# Mutations in a nanobody designed against NusG

The target was the bacterial transcription antitermination protein NusG.

Target sequence: MEKSWYVVHTYSGYENKVKTNLEKRVETMGMTDKIFRILVPMEEETEVKNGQKKTAMKKVFPGYVLAEMVMTDDSWYVVRNTPGVTGFVGSTAPIKTDSAAS

Starting nanobody, numbered sequentially: QVQLQESGGGLVQAGGSLRLSCTASGRTSSIVIMGWFRQAPGKDREFVAAIVLSNGSTDNAGSVKGRFTISRDNAKNTVYLQMNSLKPEDTAVYYCAAAGVQHGSIDPIRIYWGQGTQVTVSS

Predicted structure:
């Protein structure tokens, strides 16, 4: 099974809590070889304060978390049963990526 | 790169309707989520609605729930925001946004923004 990206839906406002909880569950449930990265869609936002640039990360799409993982019954179960997760978006089909280099 | 182009903004009286369109071009196959945001003068940009392109799942901000509907036409790489029962407080520049995923990248998530389209709701 190949490593791919999947969309995970959460309750709005729970994205960082889901990320933290899922990262912990990956270790405690022995999924480090199946679940690799859990990312909340964020972007840098530059503010000017007192004439100085400051940057902060801002959450863009509430209720969505992206997981880089190998999909198996066990890895699916770990993600799906993480508090705050309402499910995978769509079937368990991986996200199609634009990978011109590969 | 992905480019987003909004259209459909304008002036409308309270109680009226508008439909915004946002068409994506470029490397669109990597886009997974598209949505709408708005920014009124002197305020922070706020989330309005989002749609997941693979299955049409949607979310709306509470302030527009029941009045605005996001939809998609994947064949045209276009999402729509149908805005009904418009109020003066809906006056804002409306921005289209998209999230794309690049497999094998250290920073795999990219956020893309349109230029914005003005919506003005008069009383």
């Amino acid at each position: 099974m190949e490593k791919s990206w999947y969309v995970v839906h959460t309750y709005s406002g729970y994205e960082n809590k889901v990320k933290t909880n899922l990262e912990k569950r990956v270790e405690t449930m022995g999924m480090t070889d199946k679940i690799f990265r859990i990312l909340v869609p964020m972007e840098e936002e530059t503010e000017v304060k007192n004439g100085q640039k400051k940057t902060a990360m801002k959450k863009v799409f509430p209720g969505y978390v992206l997981a880089e993982m190998v999909m198996t019954d066990d890895s699916w179960y770990v993600v799906r049963n993480t508090p705050g997760v309402t499910g995978f978006v769509g079937s368990t089909a991986p996200i199609k990526t634009d990978s011109a280099a590969s | 790169q992905v480019q987003l182009q909004e259209s459909g903004g304008g002036l409308v009286q309270a109680g009226g309707s508008l439909r915004l369109s946002c068409t994506a071009s470029g490397r669109t196959s990597s886009i997974v989520i598209m949505g709408w945001f708005r920014q009124a003068p002197g305020k922070d940009r706020e989330f309005v609605a989002a749609i997941v392109l693979s299955n049409g799942s949607t979310d709306n901000a509470g302030s527009v729930k029941g009045r605005f509907t996001i939809s998609r036409d994947n064949a045209k790489n276009t999402v729509y925001l149908q805005m009904n029962s418009l109020k003066p407080e809906d006056t804002a520049v409306y921005y289209c946004a998209a999230a794309g995923v690049q497999h094998g990248s250290i920073d795999p998530i990219r956020i893309y923004w349109g230029q914005g389209t003005q919506v003005t709701v008069s009383s």

All structures and binding outcomes were computed predictions rather than measurements.

## M34→F

The CDR1 mutation M34→F left the ranking essentially unchanged. Both side chains only grazed target F61, so the ring apparently added little. The starting design remained the template.

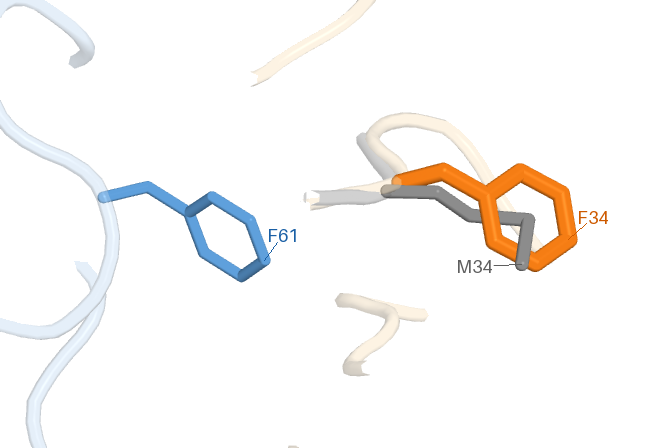
M34→F beside target F61, with the old side chain gray, the new one orange and the target blue. Only one of the repeated predictions is pictured each time, with dashes for its possible hydrogen bonds; the text counts only contacts that most of the models share.

## D59→W, I106→L and P108→G

The variant combining D59→W, I106→L and P108→G ranked worse. In a shifted pose, binder W59 in CDR2 lay against target V7, Y64 and V89, replacing a hydrogen bond to Y64. In CDR3, L106 lost the backbone hydrogen bond to target R37, and G108 gave up proline's packing against target W5, R37 and L39. No single mutation could be blamed.

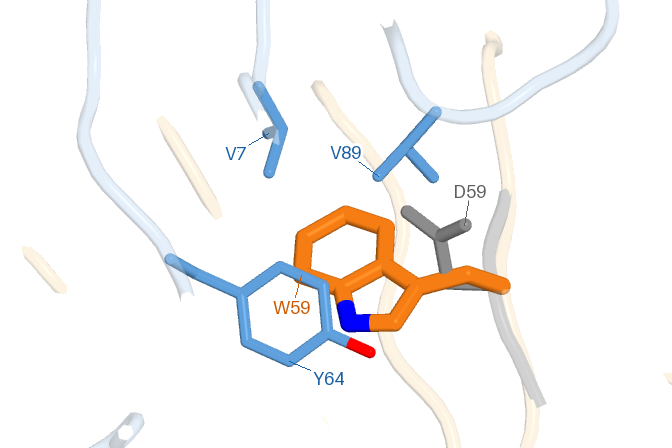
D59→W near target V7, Y64 and V89, with the old binder superimposed on the new pose.

## S30→G

S30→G in CDR1 was predicted to be neutral and was not kept. Serine had only brushed target K96, T97 and D98, and glycine still brushed the first two, suggesting that the hydroxyl contributed little.

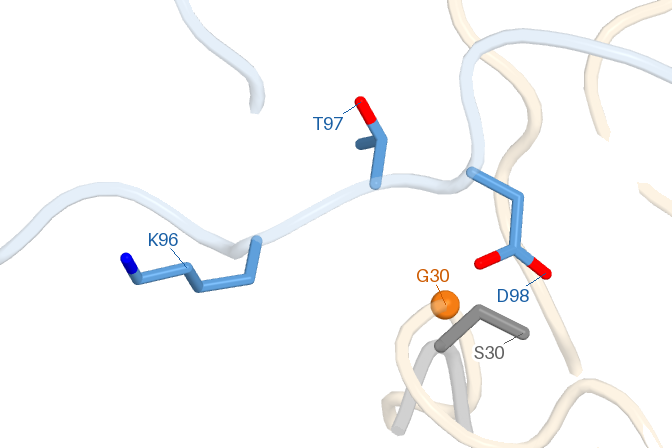
S30→G beside target K96, T97 and D98.

## N55→G

With N55→G in CDR2, the variant ranked about level with the template, which stayed in place. Asparagine had rested against target G90, whereas glycine scarcely reached it. That packing seemed dispensable.

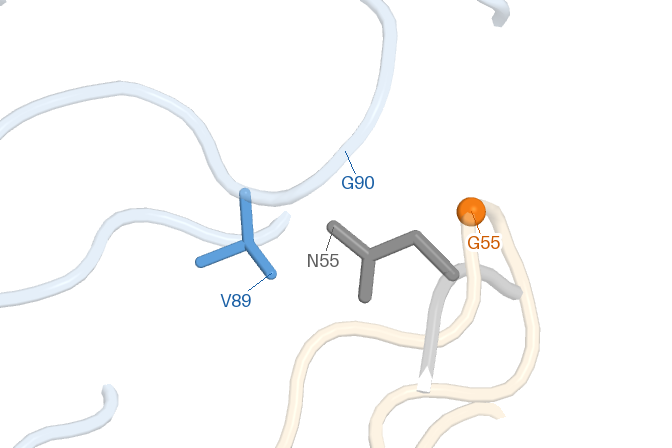
N55→G near target V89 and G90.

## A99→S

A99→S in CDR3 was predicted to diminish binding. Both residues packed against target F61, so the contacts did not explain the loss. Burying a polar hydroxyl beside the ring may have been costly.

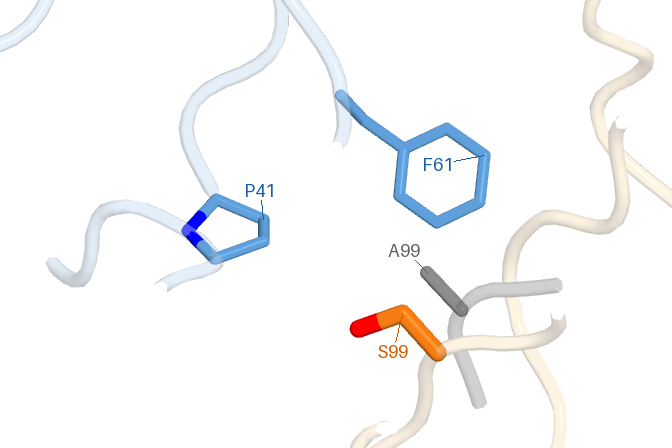
A99→S with target P41 and F61.

## S57→H, Q102→T and G104→Y

Together, S57→H, Q102→T and G104→Y gave a predicted gain, and this variant became the template. Where serine had only skimmed target Y64, binder H57 hydrogen-bonded to it and packed against target H9, Y64 and V89, as suits a polar aromatic ring. Binder T102 exchanged a marginal contact with target D98 for a backbone hydrogen bond to target W5. Binder Y104, like the glycine, had no steady partner.

Nearby, binder N55 gained a hydrogen bond to the backbone of target V89, while CDR1 lost packing against target I95 and D98. The contributions of the mutations could not be separated.

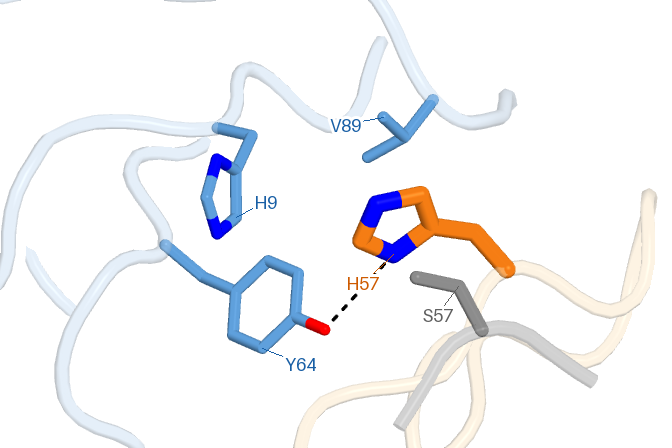
S57→H among target H9, Y64 and V89.

## P108→Y

P108→Y ranked far worse than the new template. Proline had nestled against target W5, R37 and L39, but tyrosine made only glancing contact with L39. The pose shifted, and binder H57 lost its hydrogen bond to target Y64. Proline's compact, rigid ring probably both fitted this surface and shaped CDR3.

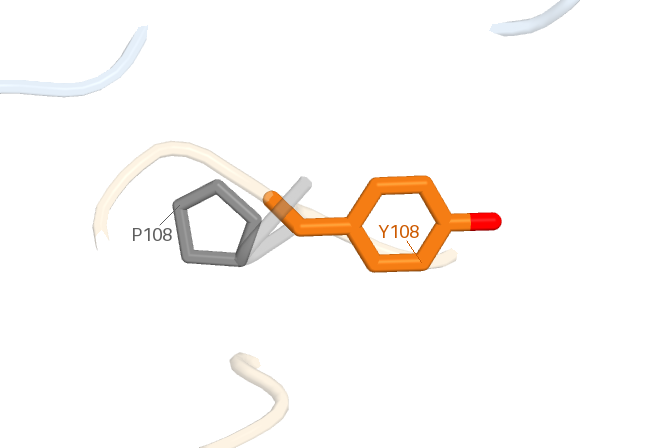
P108→Y, with the old binder superimposed on the new pose.

## I109→S

I109→S in CDR3 produced a large predicted loss. Isoleucine had packed against target L39 and L66, whereas serine only skirted target L39 through M42. The binder shifted, losing CDR2 contacts with target H9 and Y64. A small polar side chain probably left the hydrophobic patch poorly covered.

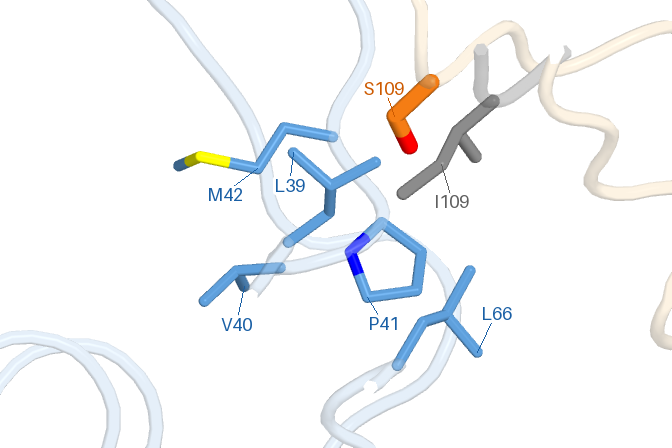
I109→S near target L39, V40, P41, M42 and L66.

## N55→L

The N55→L variant ranked worse. Leucine lay against target V89 and I95, but its nonpolar side chain could not replace asparagine's hydrogen bond to the V89 backbone. Binder T102 also lost its bond to target W5. Gains elsewhere, including a salt bridge from binder R27 to target D98, apparently did not compensate.

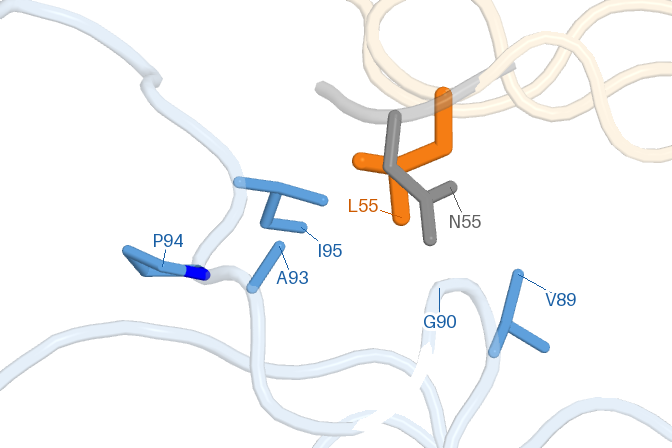
N55→L with target V89, G90 and I95.

## V32→I, H57→S and I109→L

Combining V32→I, H57→S and I109→L led to a predicted loss. The pose changed, and binder position 32 moved from target V7 to W5 and L66. Binder L109 retained target L39 and L66 and added P41. Binder S57 kept contact with target V89 but lost histidine's interactions with H9 and Y64. That reversion was a plausible cause, although it was not tested alone.

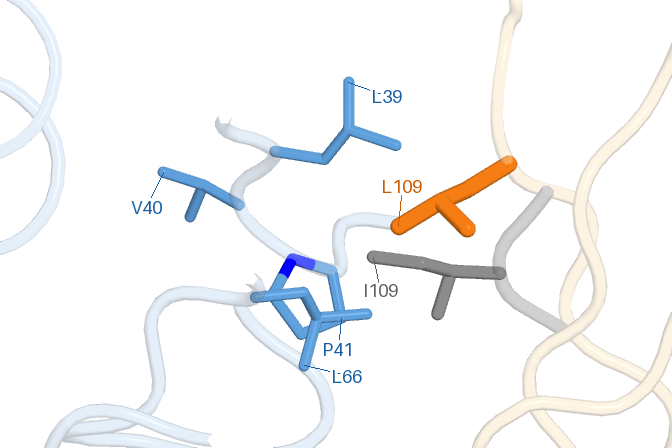
I109→L beside target L39, V40, P41 and L66.

## N55→S

N55→S was predicted to boost binding and joined the template. Serine preserved the hydrogen bond to the backbone of target V89 while giving up asparagine's packing against that residue. No added contact explained the gain, but the shorter side chain may have formed the bond with less crowding.

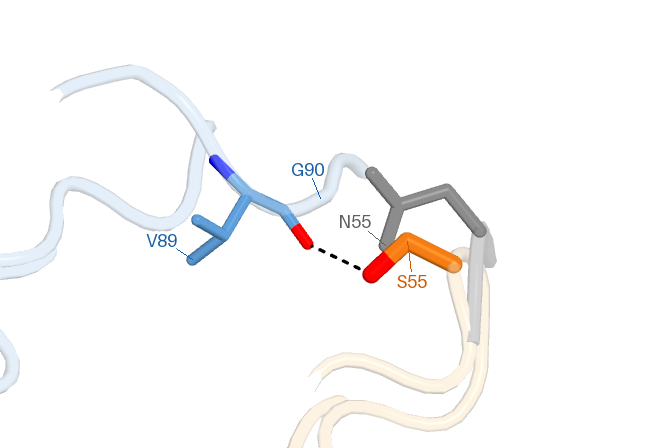
N55→S next to target V89 and G90.

## H103→V

H103→V in CDR3 made no appreciable difference to the ranking, and histidine was retained. Either residue leaned on target I95, suggesting that this contact did not require an imidazole ring.

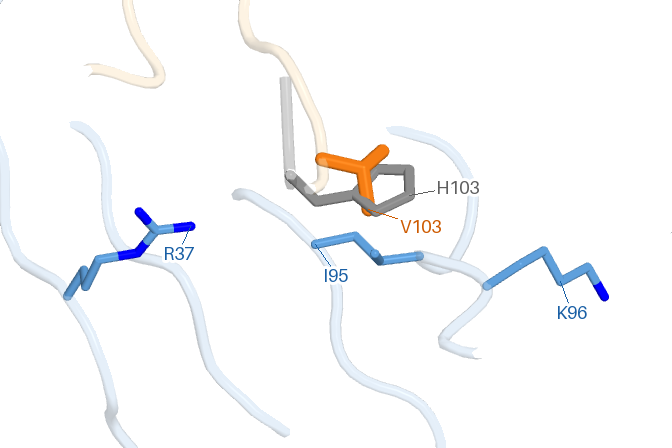
H103→V near target R37, I95 and K96.

## I111→R

I111→R in CDR3 was predicted to diminish binding sharply. Isoleucine had contacted target E43 and V60. Arginine kept only E43 and formed no salt bridge despite the opposite charges, so the lost nonpolar contact with V60 probably went uncompensated.

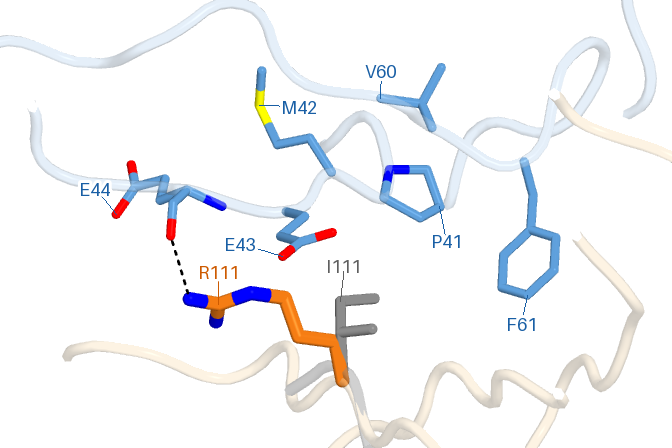
I111→R among target P41, E43, V60 and F61.

## S55→P

The variant carrying S55→P ranked far worse. Proline sat against target V89 and G90 but, having no donor, could not hydrogen-bond to the V89 backbone. Neighboring binder S54 also lost its bond to the backbone of target S91, possibly because proline distorted CDR2.

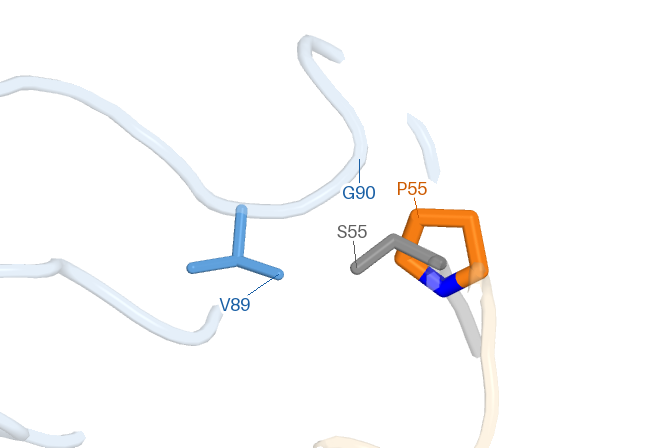
S55→P beside target V89 and G90.

## I109→M

I109→M ranked better and was carried forward. Methionine retained isoleucine's contacts with target P41 and L66 and exchanged L39 for V40. Elsewhere, binder H103 gained contacts with target K3 and E68. The flexible, unbranched side chain may have followed this hydrophobic surface more closely.

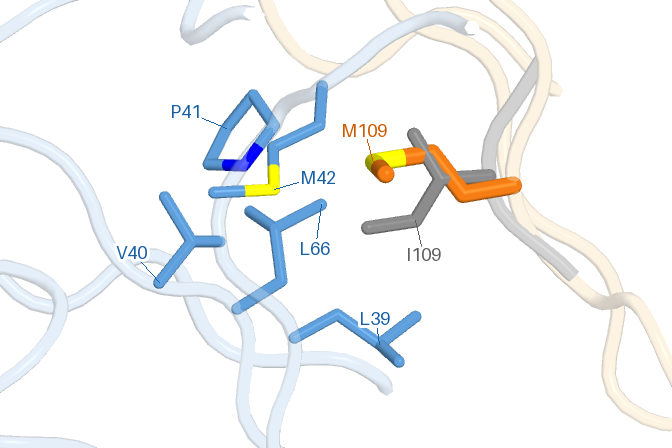
I109→M with target L39, V40, P41, M42 and L66.

## G35→I

G35→I in CDR1 brought a large predicted loss. Glycine had hardly reached target F61, whereas isoleucine pressed against it. However, binder F47, A50 and V52 lost their respective contacts with target P62, F61 and Y64. The added bulk probably occupied space needed by the F61 ring.

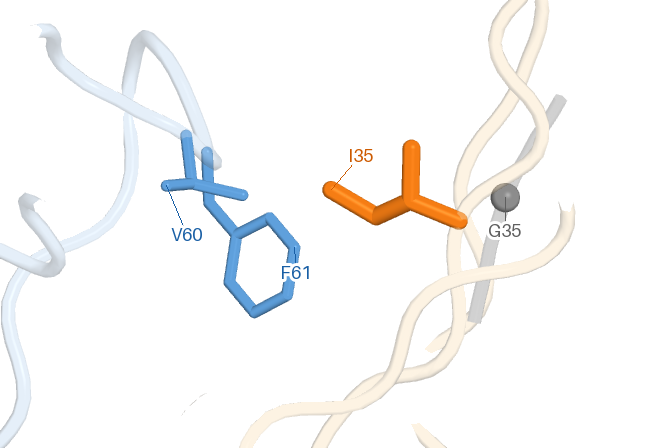
G35→I near target V60 and F61.

## S55→Y

With S55→Y, the design ranked far worse. Tyrosine covered target V89 and G90 and hydrogen-bonded to the backbone of target A93 and P94. Serine's bond to V89 disappeared, as did the bond from binder S54 to target S91. These close-range bonds appeared to matter more than the larger ring's reach.

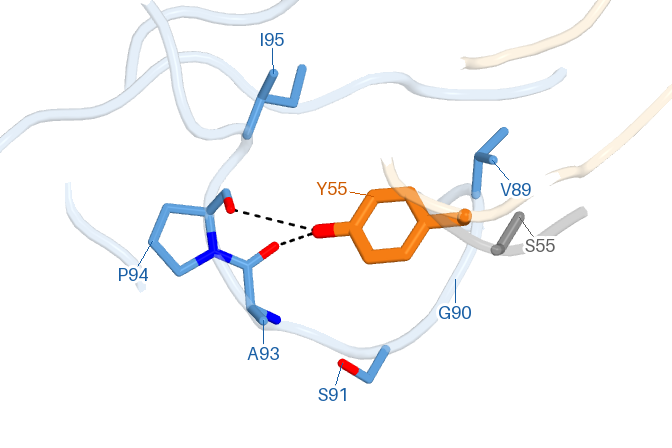
S55→Y along target V89, G90, S91, A93 and P94.

## G35→A

G35→A was predicted to diminish binding greatly. Alanine turned glycine's faint contact with target F61 into packing, but binder A50 lost contact with that ring, S55 its bond to target V89, and H57 its contact with target H9. Even a methyl group seemed too large here.

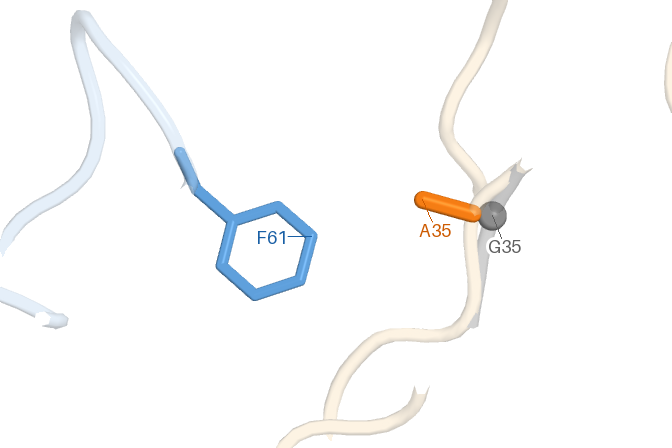
G35→A beside target F61, with the old binder superimposed on the new pose.

## Y104→W

Y104→W ranked about the same as the template and was not adopted. Tyrosine had rested on target I95 in this template, whereas tryptophan only grazed target R37. The tyrosine contact therefore appeared nonessential.

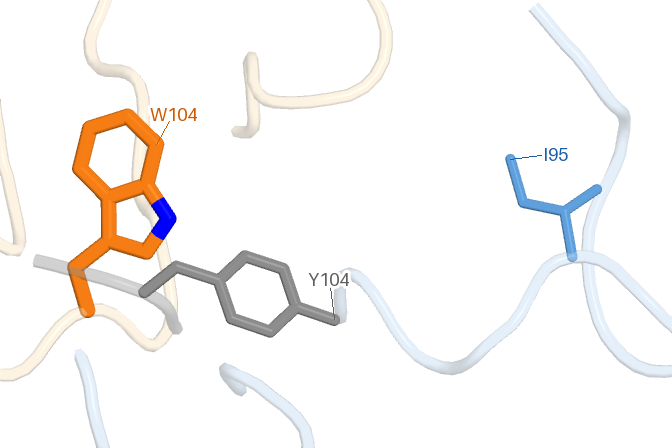
Y104→W near target I95.

## The final design and what NusG favored

The best design carried N55→S, S57→H, Q102→T, G104→Y and I109→M. It ranked far better than the starting nanobody, and its interface was predicted with confidence.

Final sequence: QVQLQESGGGLVQAGGSLRLSCTASGRTSSIVIMGWFRQAPGKDREFVAAIVLSSGHTDNAGSVKGRFTISRDNAKNTVYLQMNSLKPEDTAVYYCAAAGVTHYSIDPMRIYWGQGTQVTVSS

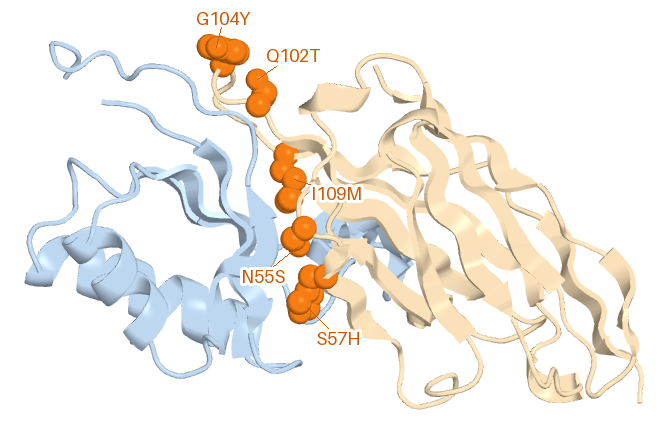
The final complex, with NusG pale blue, the nanobody pale orange and the mutated side chains as orange spheres.

The predictions favored nonpolar CDR3 side chains against the target's strands and adjoining loops: proline at 108 against target W5, R37 and L39, methionine at 109 against target V40, P41 and L66, and isoleucine at 111 against target V60. Backbone hydrogen bonds from CDR3 to target W5 and R37 accompanied this packing. Target F61 was surrounded by binder I33, F37, A50 and A99, with glycine at 35 apparently leaving room for it.

In CDR2, the predictions favored a small hydrogen-bond donor at 55, with serine the best tested, facing the backbone of target V89. Histidine at 57 supplied packing and a hydrogen bond to target Y64, although its support came only from combined mutations.

Binder positions 30, 34, 103 and 104 tolerated the single mutations tried. The predictions argued against added bulk at 35, proline or large side chains at 55, replacement of proline at 108, and polar or charged residues at 99, 109 and 111.